# Substitutions in an antibody Fv designed against coiled-coil-helix-coiled-coil-helix domain-containing protein 7

Target, from Cloeon dipterum: MRNDPAKLTSEYNNPCLKEQELSFKCMHDNNFDRDSCTNVFKNYQVCKEFWNHIKVQRRRDGIKPYMPPPEERDQIKSDYLNSRKKW

Starting Fv, numbered sequentially along each chain: VH: QVQLLESGGKLVKPGGSLRLSCAASGFTFSKYDMIWIRQAPGKGLEWISYIDGDGSNIIYADSLMGRFTISRDNAKNSLYLQMNSLRTEDTAVYYCAREINLELIFRGSKEVSSHWGQGTLVTVSS VL: DIVMTQSPLSLPVTPGEPASISCRSSQSLLDSFGLTFLEWYLQKPGQSPQLLIYLALLNASGVPDRFSGSGSGTDFTLKISRVEAEDAGVYYCMQDLTGRQTFGGGTKVEIK

All structures and binding effects here are model predictions, and experiments might show otherwise.

## Heavy-chain N57Y; light-chain L35R, L58N and D96Q

Carrying N57Y, L35R, L58N and D96Q, the binder is predicted to bind far less readily than the starting design, the first incumbent. The mutant has no reliable pose. Originally, heavy-chain Asn57 hydrogen-bonds to the backbone of target Lys85, and light-chain Asp96 forms a salt bridge with that lysine. Light-chain Leu35 lies against target Phe50 and Tyr80, and Leu58 against Lys42 and Asn43. Placing a charge beside aromatic rings and removing a salt bridge could both be costly.

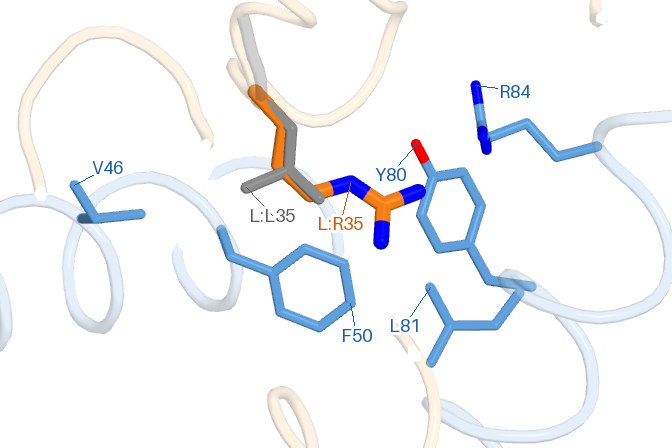
Light-chain L35R overlaid on the incumbent's pose near target Phe50 and Tyr80, with the old side chain gray, the new one orange and target residues blue. Only one of the repeated predictions is pictured each time, with dashes for its possible hydrogen bonds; a bond that most other predictions lack is treated as absent in the text.

## Heavy-chain F106Y; light-chain L35I

F106Y and L35I, applied together, yield a much looser predicted binder, with no dependable placement. In the incumbent, heavy-chain Phe106 of CDR-H3 rests against target Cys47, Phe50 and Lys77. An added hydroxyl may fit poorly there, although the branching of light-chain Ile35 could also contribute.

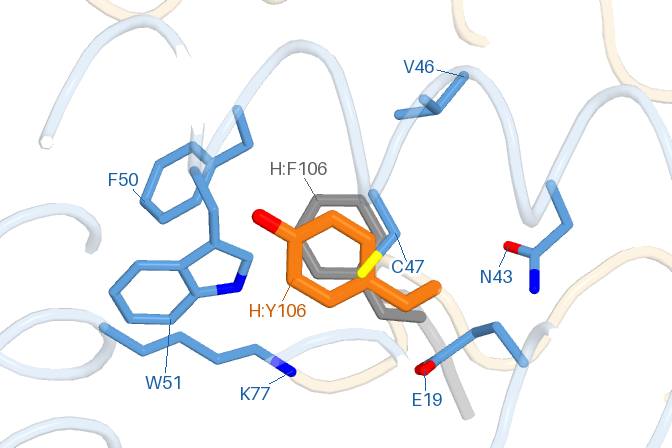
Heavy-chain F106Y near target Cys47, Phe50 and Lys77.

## Heavy-chain F106Y; light-chain D31S, G34Q and L58M

If F106Y, D31S, G34Q and L58M go ahead, the incumbent is expected to remain much the better binder. The mutant's pose is uncertain. The incumbent's light-chain Asp31 hydrogen-bonds to target Tyr80, which a shorter serine might not reach, while Gly34 only grazes target Glu49 and His53. Tyr106 recurs on the heavy chain but is not isolated.

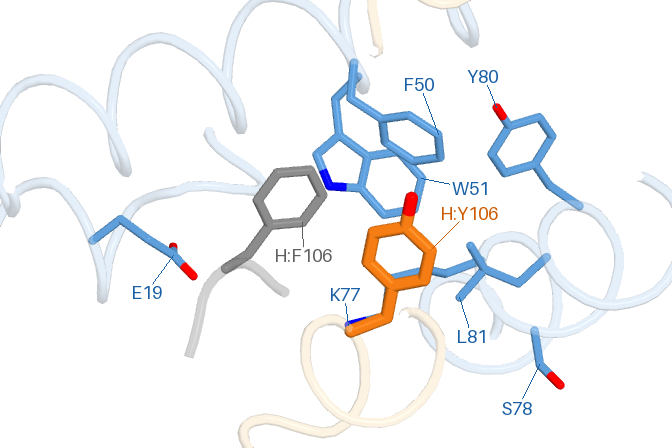
Heavy-chain F106Y overlaid on the incumbent's pose near target Phe50, Trp51 and Lys77.

## Heavy-chain N57K; light-chain G99D

Owing to N57K and G99D, the predicted interaction is undermined. Heavy-chain residue 57, in CDR-H2, trades its hydrogen bond to the target Lys85 backbone for packing on Trp87. Light-chain residue 99 goes from brushing target Lys85 to resting on Lys86. The new packing may not repay the lost bond.

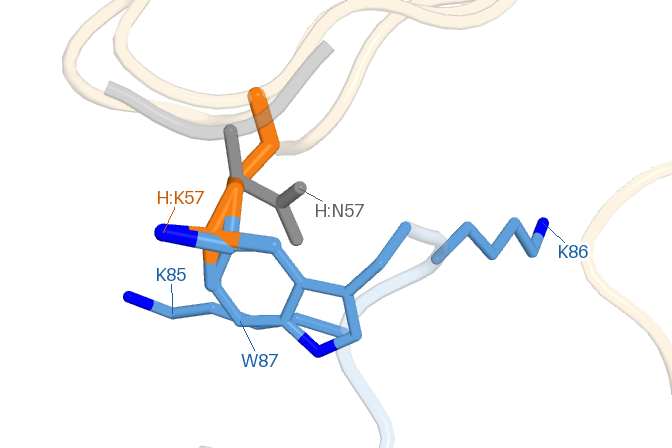
Heavy-chain N57K beside target Lys85, Lys86 and Trp87.

## Heavy-chain N57I and S109Y

The N57I/S109Y mutant is predicted to bind less avidly than the incumbent. Heavy-chain Ile57 touches target Lys85, but its side chain cannot hydrogen-bond. Tyr109 loses serine's bond to target Asn39 and finds no stable partner. Heavy-chain Tyr50 and Glu99 also release target Lys85, ending a salt bridge. These polar losses plausibly explain the decline.

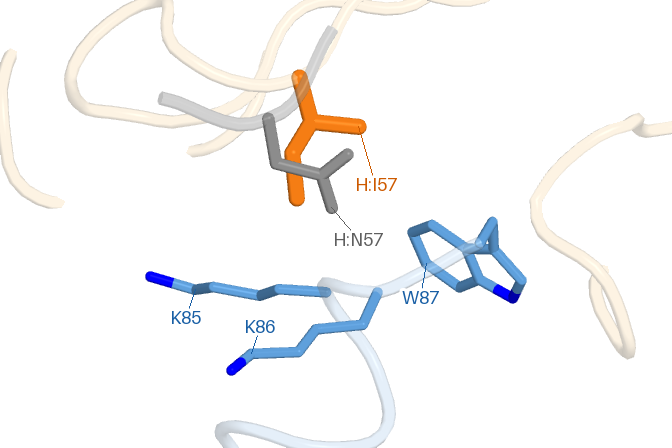
Heavy-chain N57I beside target Lys85, Lys86 and Trp87.

## Heavy-chain F106Y; light-chain S32T, L55W and N59L

With F106Y, S32T, L55W and N59L, the binder is predicted to engage the target far less readily, and no convincing pose emerges. The incumbent's light-chain Ser32 and Leu55 only skim target His53 and Val46, respectively, while Asn59 lies against target Asn39 and bonds to it through the backbone. Heavy-chain Tyr106 again accompanies a large setback, suggesting that the unsubstituted ring suits this site better.

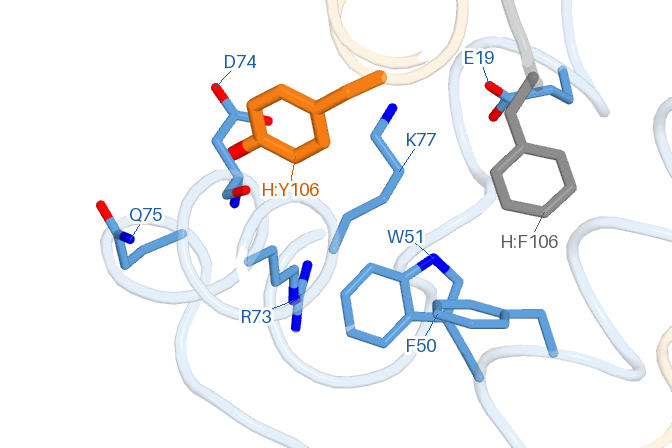
Heavy-chain F106Y overlaid on the incumbent's pose near target Glu19, Phe50 and Lys77.

## Heavy-chain N57R; light-chain L35A

N57R and L35A together yield a far looser computed binder, without a trustworthy pose. Alanine at light-chain position 35 is probably too small to cover target Phe50 and Tyr80. Heavy-chain Arg57 would bring positive charge toward the target's lysine-rich tail.

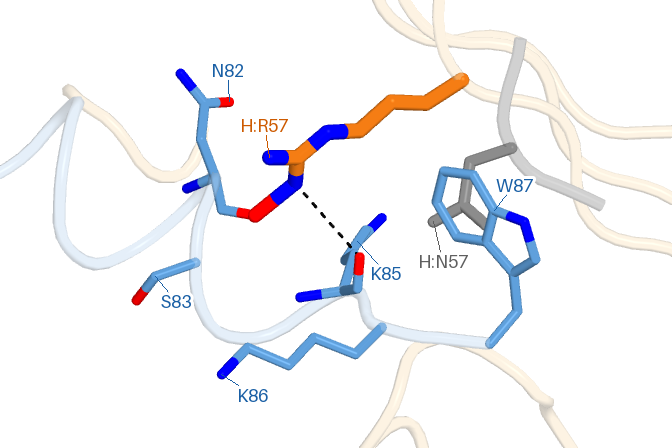
Heavy-chain N57R near target Lys85, Lys86 and Trp87.

## Heavy-chain G108L; light-chain L35I

If G108L and L35I go ahead, the incumbent is predicted to be outperformed as a binder. Heavy-chain Gly108 scarcely reaches target Asn43, whereas leucine packs on both Val40 and Asn43. Light-chain Ile35 preserves the contacts with target Phe50 and Tyr80. The added nonpolar surface seems to outweigh a lost salt bridge between heavy-chain Glu99 and target Lys85. Tolerance of Ile35 also casts more suspicion on F106Y in their earlier pairing. This mutant becomes the incumbent.

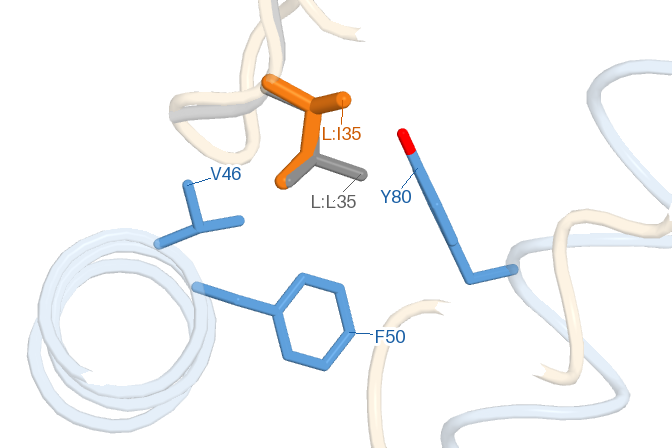
Light-chain L35I beside target Val46, Phe50 and Tyr80.

## Light-chain F33W, L58N, N59H and T98I

Owing to F33W, L58N, N59H and T98I, the modelled interaction is severely undermined, and the pose is unresolved. The incumbent's light-chain Phe33 sits among target Phe50, Ile54, Gln57 and Tyr80, where tryptophan may be too bulky. Leu58 and Asn59 hold target Lys42, Asn43 and Asn39, while Thr98 grazes target Arg84 and Trp87. No single cause can be assigned.

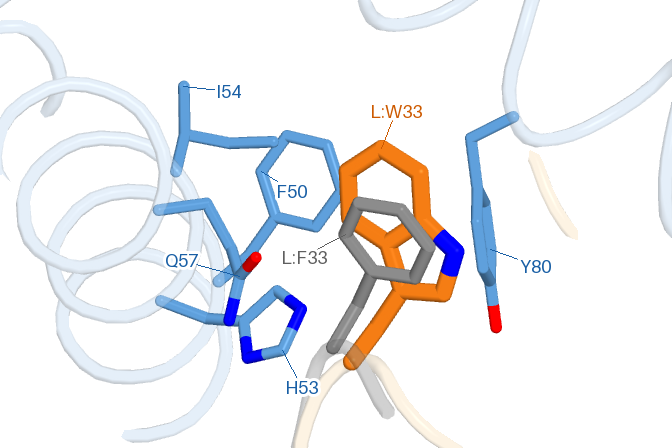
Light-chain F33W near target Phe50, Ile54 and Tyr80.

## Light-chain S32D and L55R

The S32D/L55R mutant is expected to bind far less avidly than the incumbent. Light-chain Asp32 remains marginal to target His53, while Arg55 exchanges a faint contact with target Val46 for a hydrogen bond to Asn43. However, light-chain Leu57 and Asn59 lose their backbone bonds to target Lys42 and Asn39, suggesting that CDR-L2 is disturbed. Heavy-chain Asn57 loses its bond to target Lys85 and, with Tyr50, meets Trp87. Heavy-chain Glu103 approaches the like-charged target Asp74.

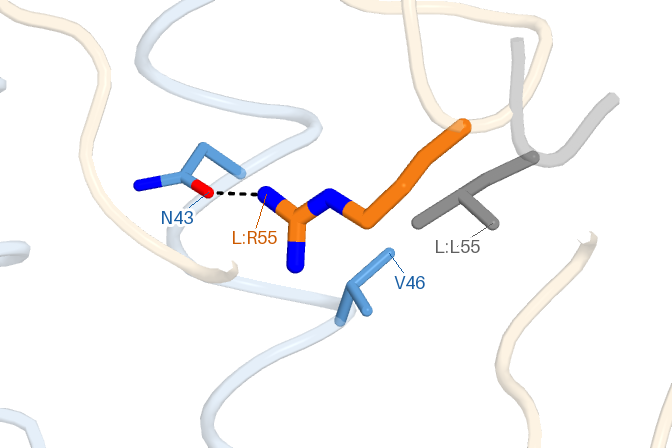
Light-chain L55R beside target Asn43 and Val46.

## Light-chain L57M and L58Q

Bearing L57M and L58Q, the binder is predicted to bind far less readily and cannot be placed with confidence. The incumbent's light-chain Leu57 bonds to target Lys42 through its backbone, and Leu58 packs on Lys42 and Asn43. Polar glutamine may replace that packing poorly, though every mutant at position 58 carries other changes.

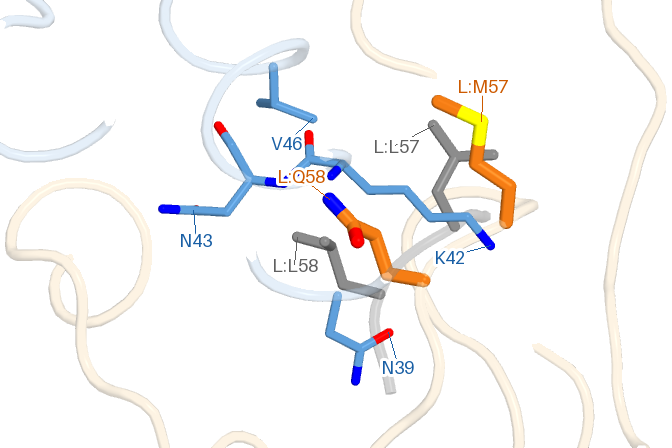
Light-chain L57M and L58Q near target Asn39, Lys42, Asn43 and Val46.

## Heavy-chain I59T and I105F; light-chain D31V and I35F

I59T, I105F, D31V and I35F, applied to the incumbent, yield a much looser predicted binder with no settled pose. Light-chain Val31 cannot reproduce aspartate's hydrogen bond to target Tyr80, and Phe35 may crowd Phe50 and Tyr80. Heavy-chain Thr59 offers target Trp87 less nonpolar surface than isoleucine does, while Phe105 enlarges a residue only lightly touching target Asn43.

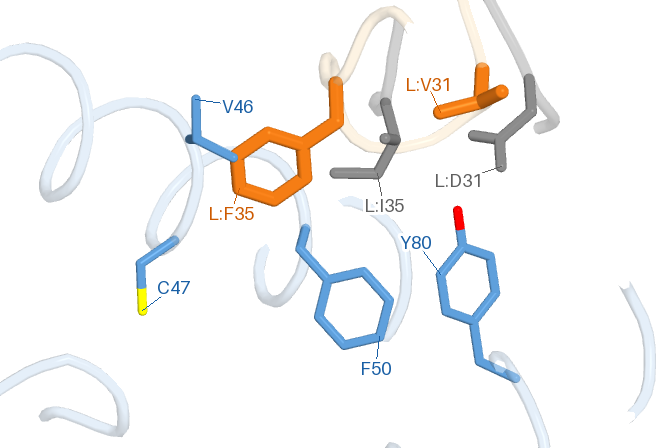
Light-chain I35F and D31V overlaid on the incumbent's pose near target Phe50 and Tyr80.

## Heavy-chain V112N; light-chain R100P

If V112N and R100P go ahead, the incumbent is expected to be surpassed as a binder. Their own contacts do not explain this: heavy-chain residue 112 has no stable target partner, and light-chain residue 100 only brushes target Trp87, both before and after. Elsewhere, heavy-chain Trp47 and Tyr50 gain packing on target Trp87, Phe106 reaches target Glu19, and Arg107 leaves the like-charged target Lys77. Proline might act indirectly by stiffening CDR-L3. Both substitutions are carried forward.

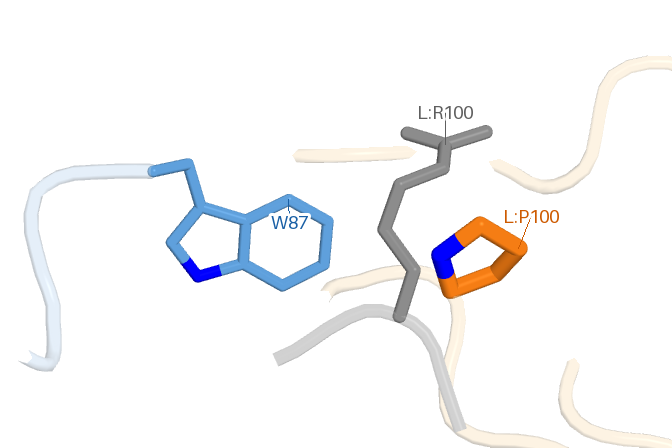
Light-chain R100P beside target Trp87.

## Heavy-chain E103S and S113D; light-chain G34Q and I35L

Owing to E103S, S113D, G34Q and I35L, the predicted interaction is reinforced. Light-chain Gln34 packs on target His53, which glycine only grazes, and Ser32 gains a backbone bond to it. Restored Leu35 covers target Phe50 and Tyr80, where the incumbent's isoleucine now covers only Phe50. Heavy-chain residue 103 stays marginal to target Leu81, and residue 113 has no lasting contact.

Heavy-chain Arg107 gains a salt bridge with target Glu19 but nears Lys77 again, and light-chain Asp96 loses one with target Arg84. Fuller coverage of the helix may explain the net gain. This mutant becomes the incumbent.

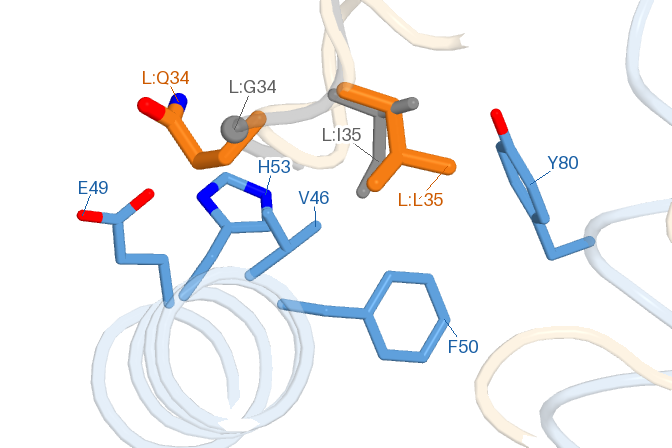
Light-chain I35L and G34Q beside target Phe50, His53 and Tyr80.

## Light-chain L57H and P100Q

The L57H/P100Q mutant is predicted to bind far less avidly than the incumbent. Light-chain His57 packs on target Lys42, which leucine only skims, but Gln100 loses the contact that proline now makes with target Trp87. The pose shifts: heavy-chain Tyr50 and Ile59 meet target Lys85, and Asn57 meets Trp87. Heavy-chain Trp47 releases target Trp87, Glu99 loses its salt bridge with target Lys86, and light-chain Asp31 its bond to target Tyr80. Disruption around the terminal tryptophan is a plausible cause, and the incumbent stands.

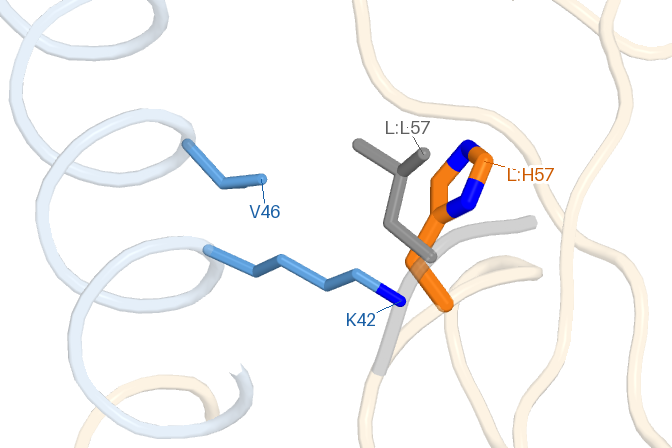
Light-chain L57H beside target Lys42 and Val46.

## Final design and target preferences

The best design carries heavy-chain E103S, G108L, V112N and S113D with light-chain G34Q and R100P. It has a confidently modelled interface and is predicted to bind far better than the start.

Final Fv: VH: QVQLLESGGKLVKPGGSLRLSCAASGFTFSKYDMIWIRQAPGKGLEWISYIDGDGSNIIYADSLMGRFTISRDNAKNSLYLQMNSLRTEDTAVYYCAREINLSLIFRLSKENDSHWGQGTLVTVSS VL: DIVMTQSPLSLPVTPGEPASISCRSSQSLLDSFQLTFLEWYLQKPGQSPQLLIYLALLNASGVPDRFSGSGSGTDFTLKISRVEAEDAGVYYCMQDLTGPQTFGGGTKVEIK

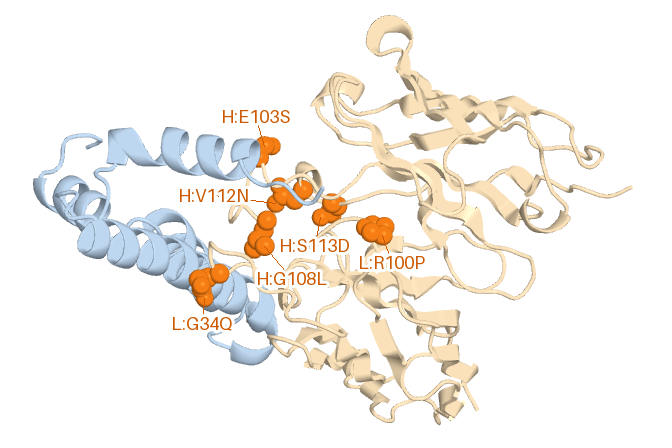
The final complex, with the target pale blue, the binder pale orange and side chains differing from the start as orange spheres.

The predictions favor nonpolar coverage of the target's helical surface around Phe50 and Tyr80: phenylalanine at heavy-chain 106 and light-chain 33, and leucine or isoleucine at light-chain 35. Light-chain Asp31 supplies a hydrogen bond to target Tyr80, and Gln34 extends coverage to His53. Leucines at heavy-chain 108 and light-chain 58 cover target Val40, Lys42 and Asn43, supported by light-chain backbone bonds to Asn39 and Lys42.

At the target's tail, the predictions favor acidic partners for Lys86 (heavy-chain Glu99 and light-chain Asp96) and aromatic or aliphatic packing on Trp87 (heavy-chain Trp47, Tyr50 and Ile59, with light-chain Pro100).

They disfavor tyrosine at heavy-chain 106, replacing heavy-chain Asn57 or light-chain Asp31, charged, tiny or aromatic residues at light-chain 35, and the tested changes to CDR-L2. Because every mutant combines substitutions, these individual preferences remain inferences.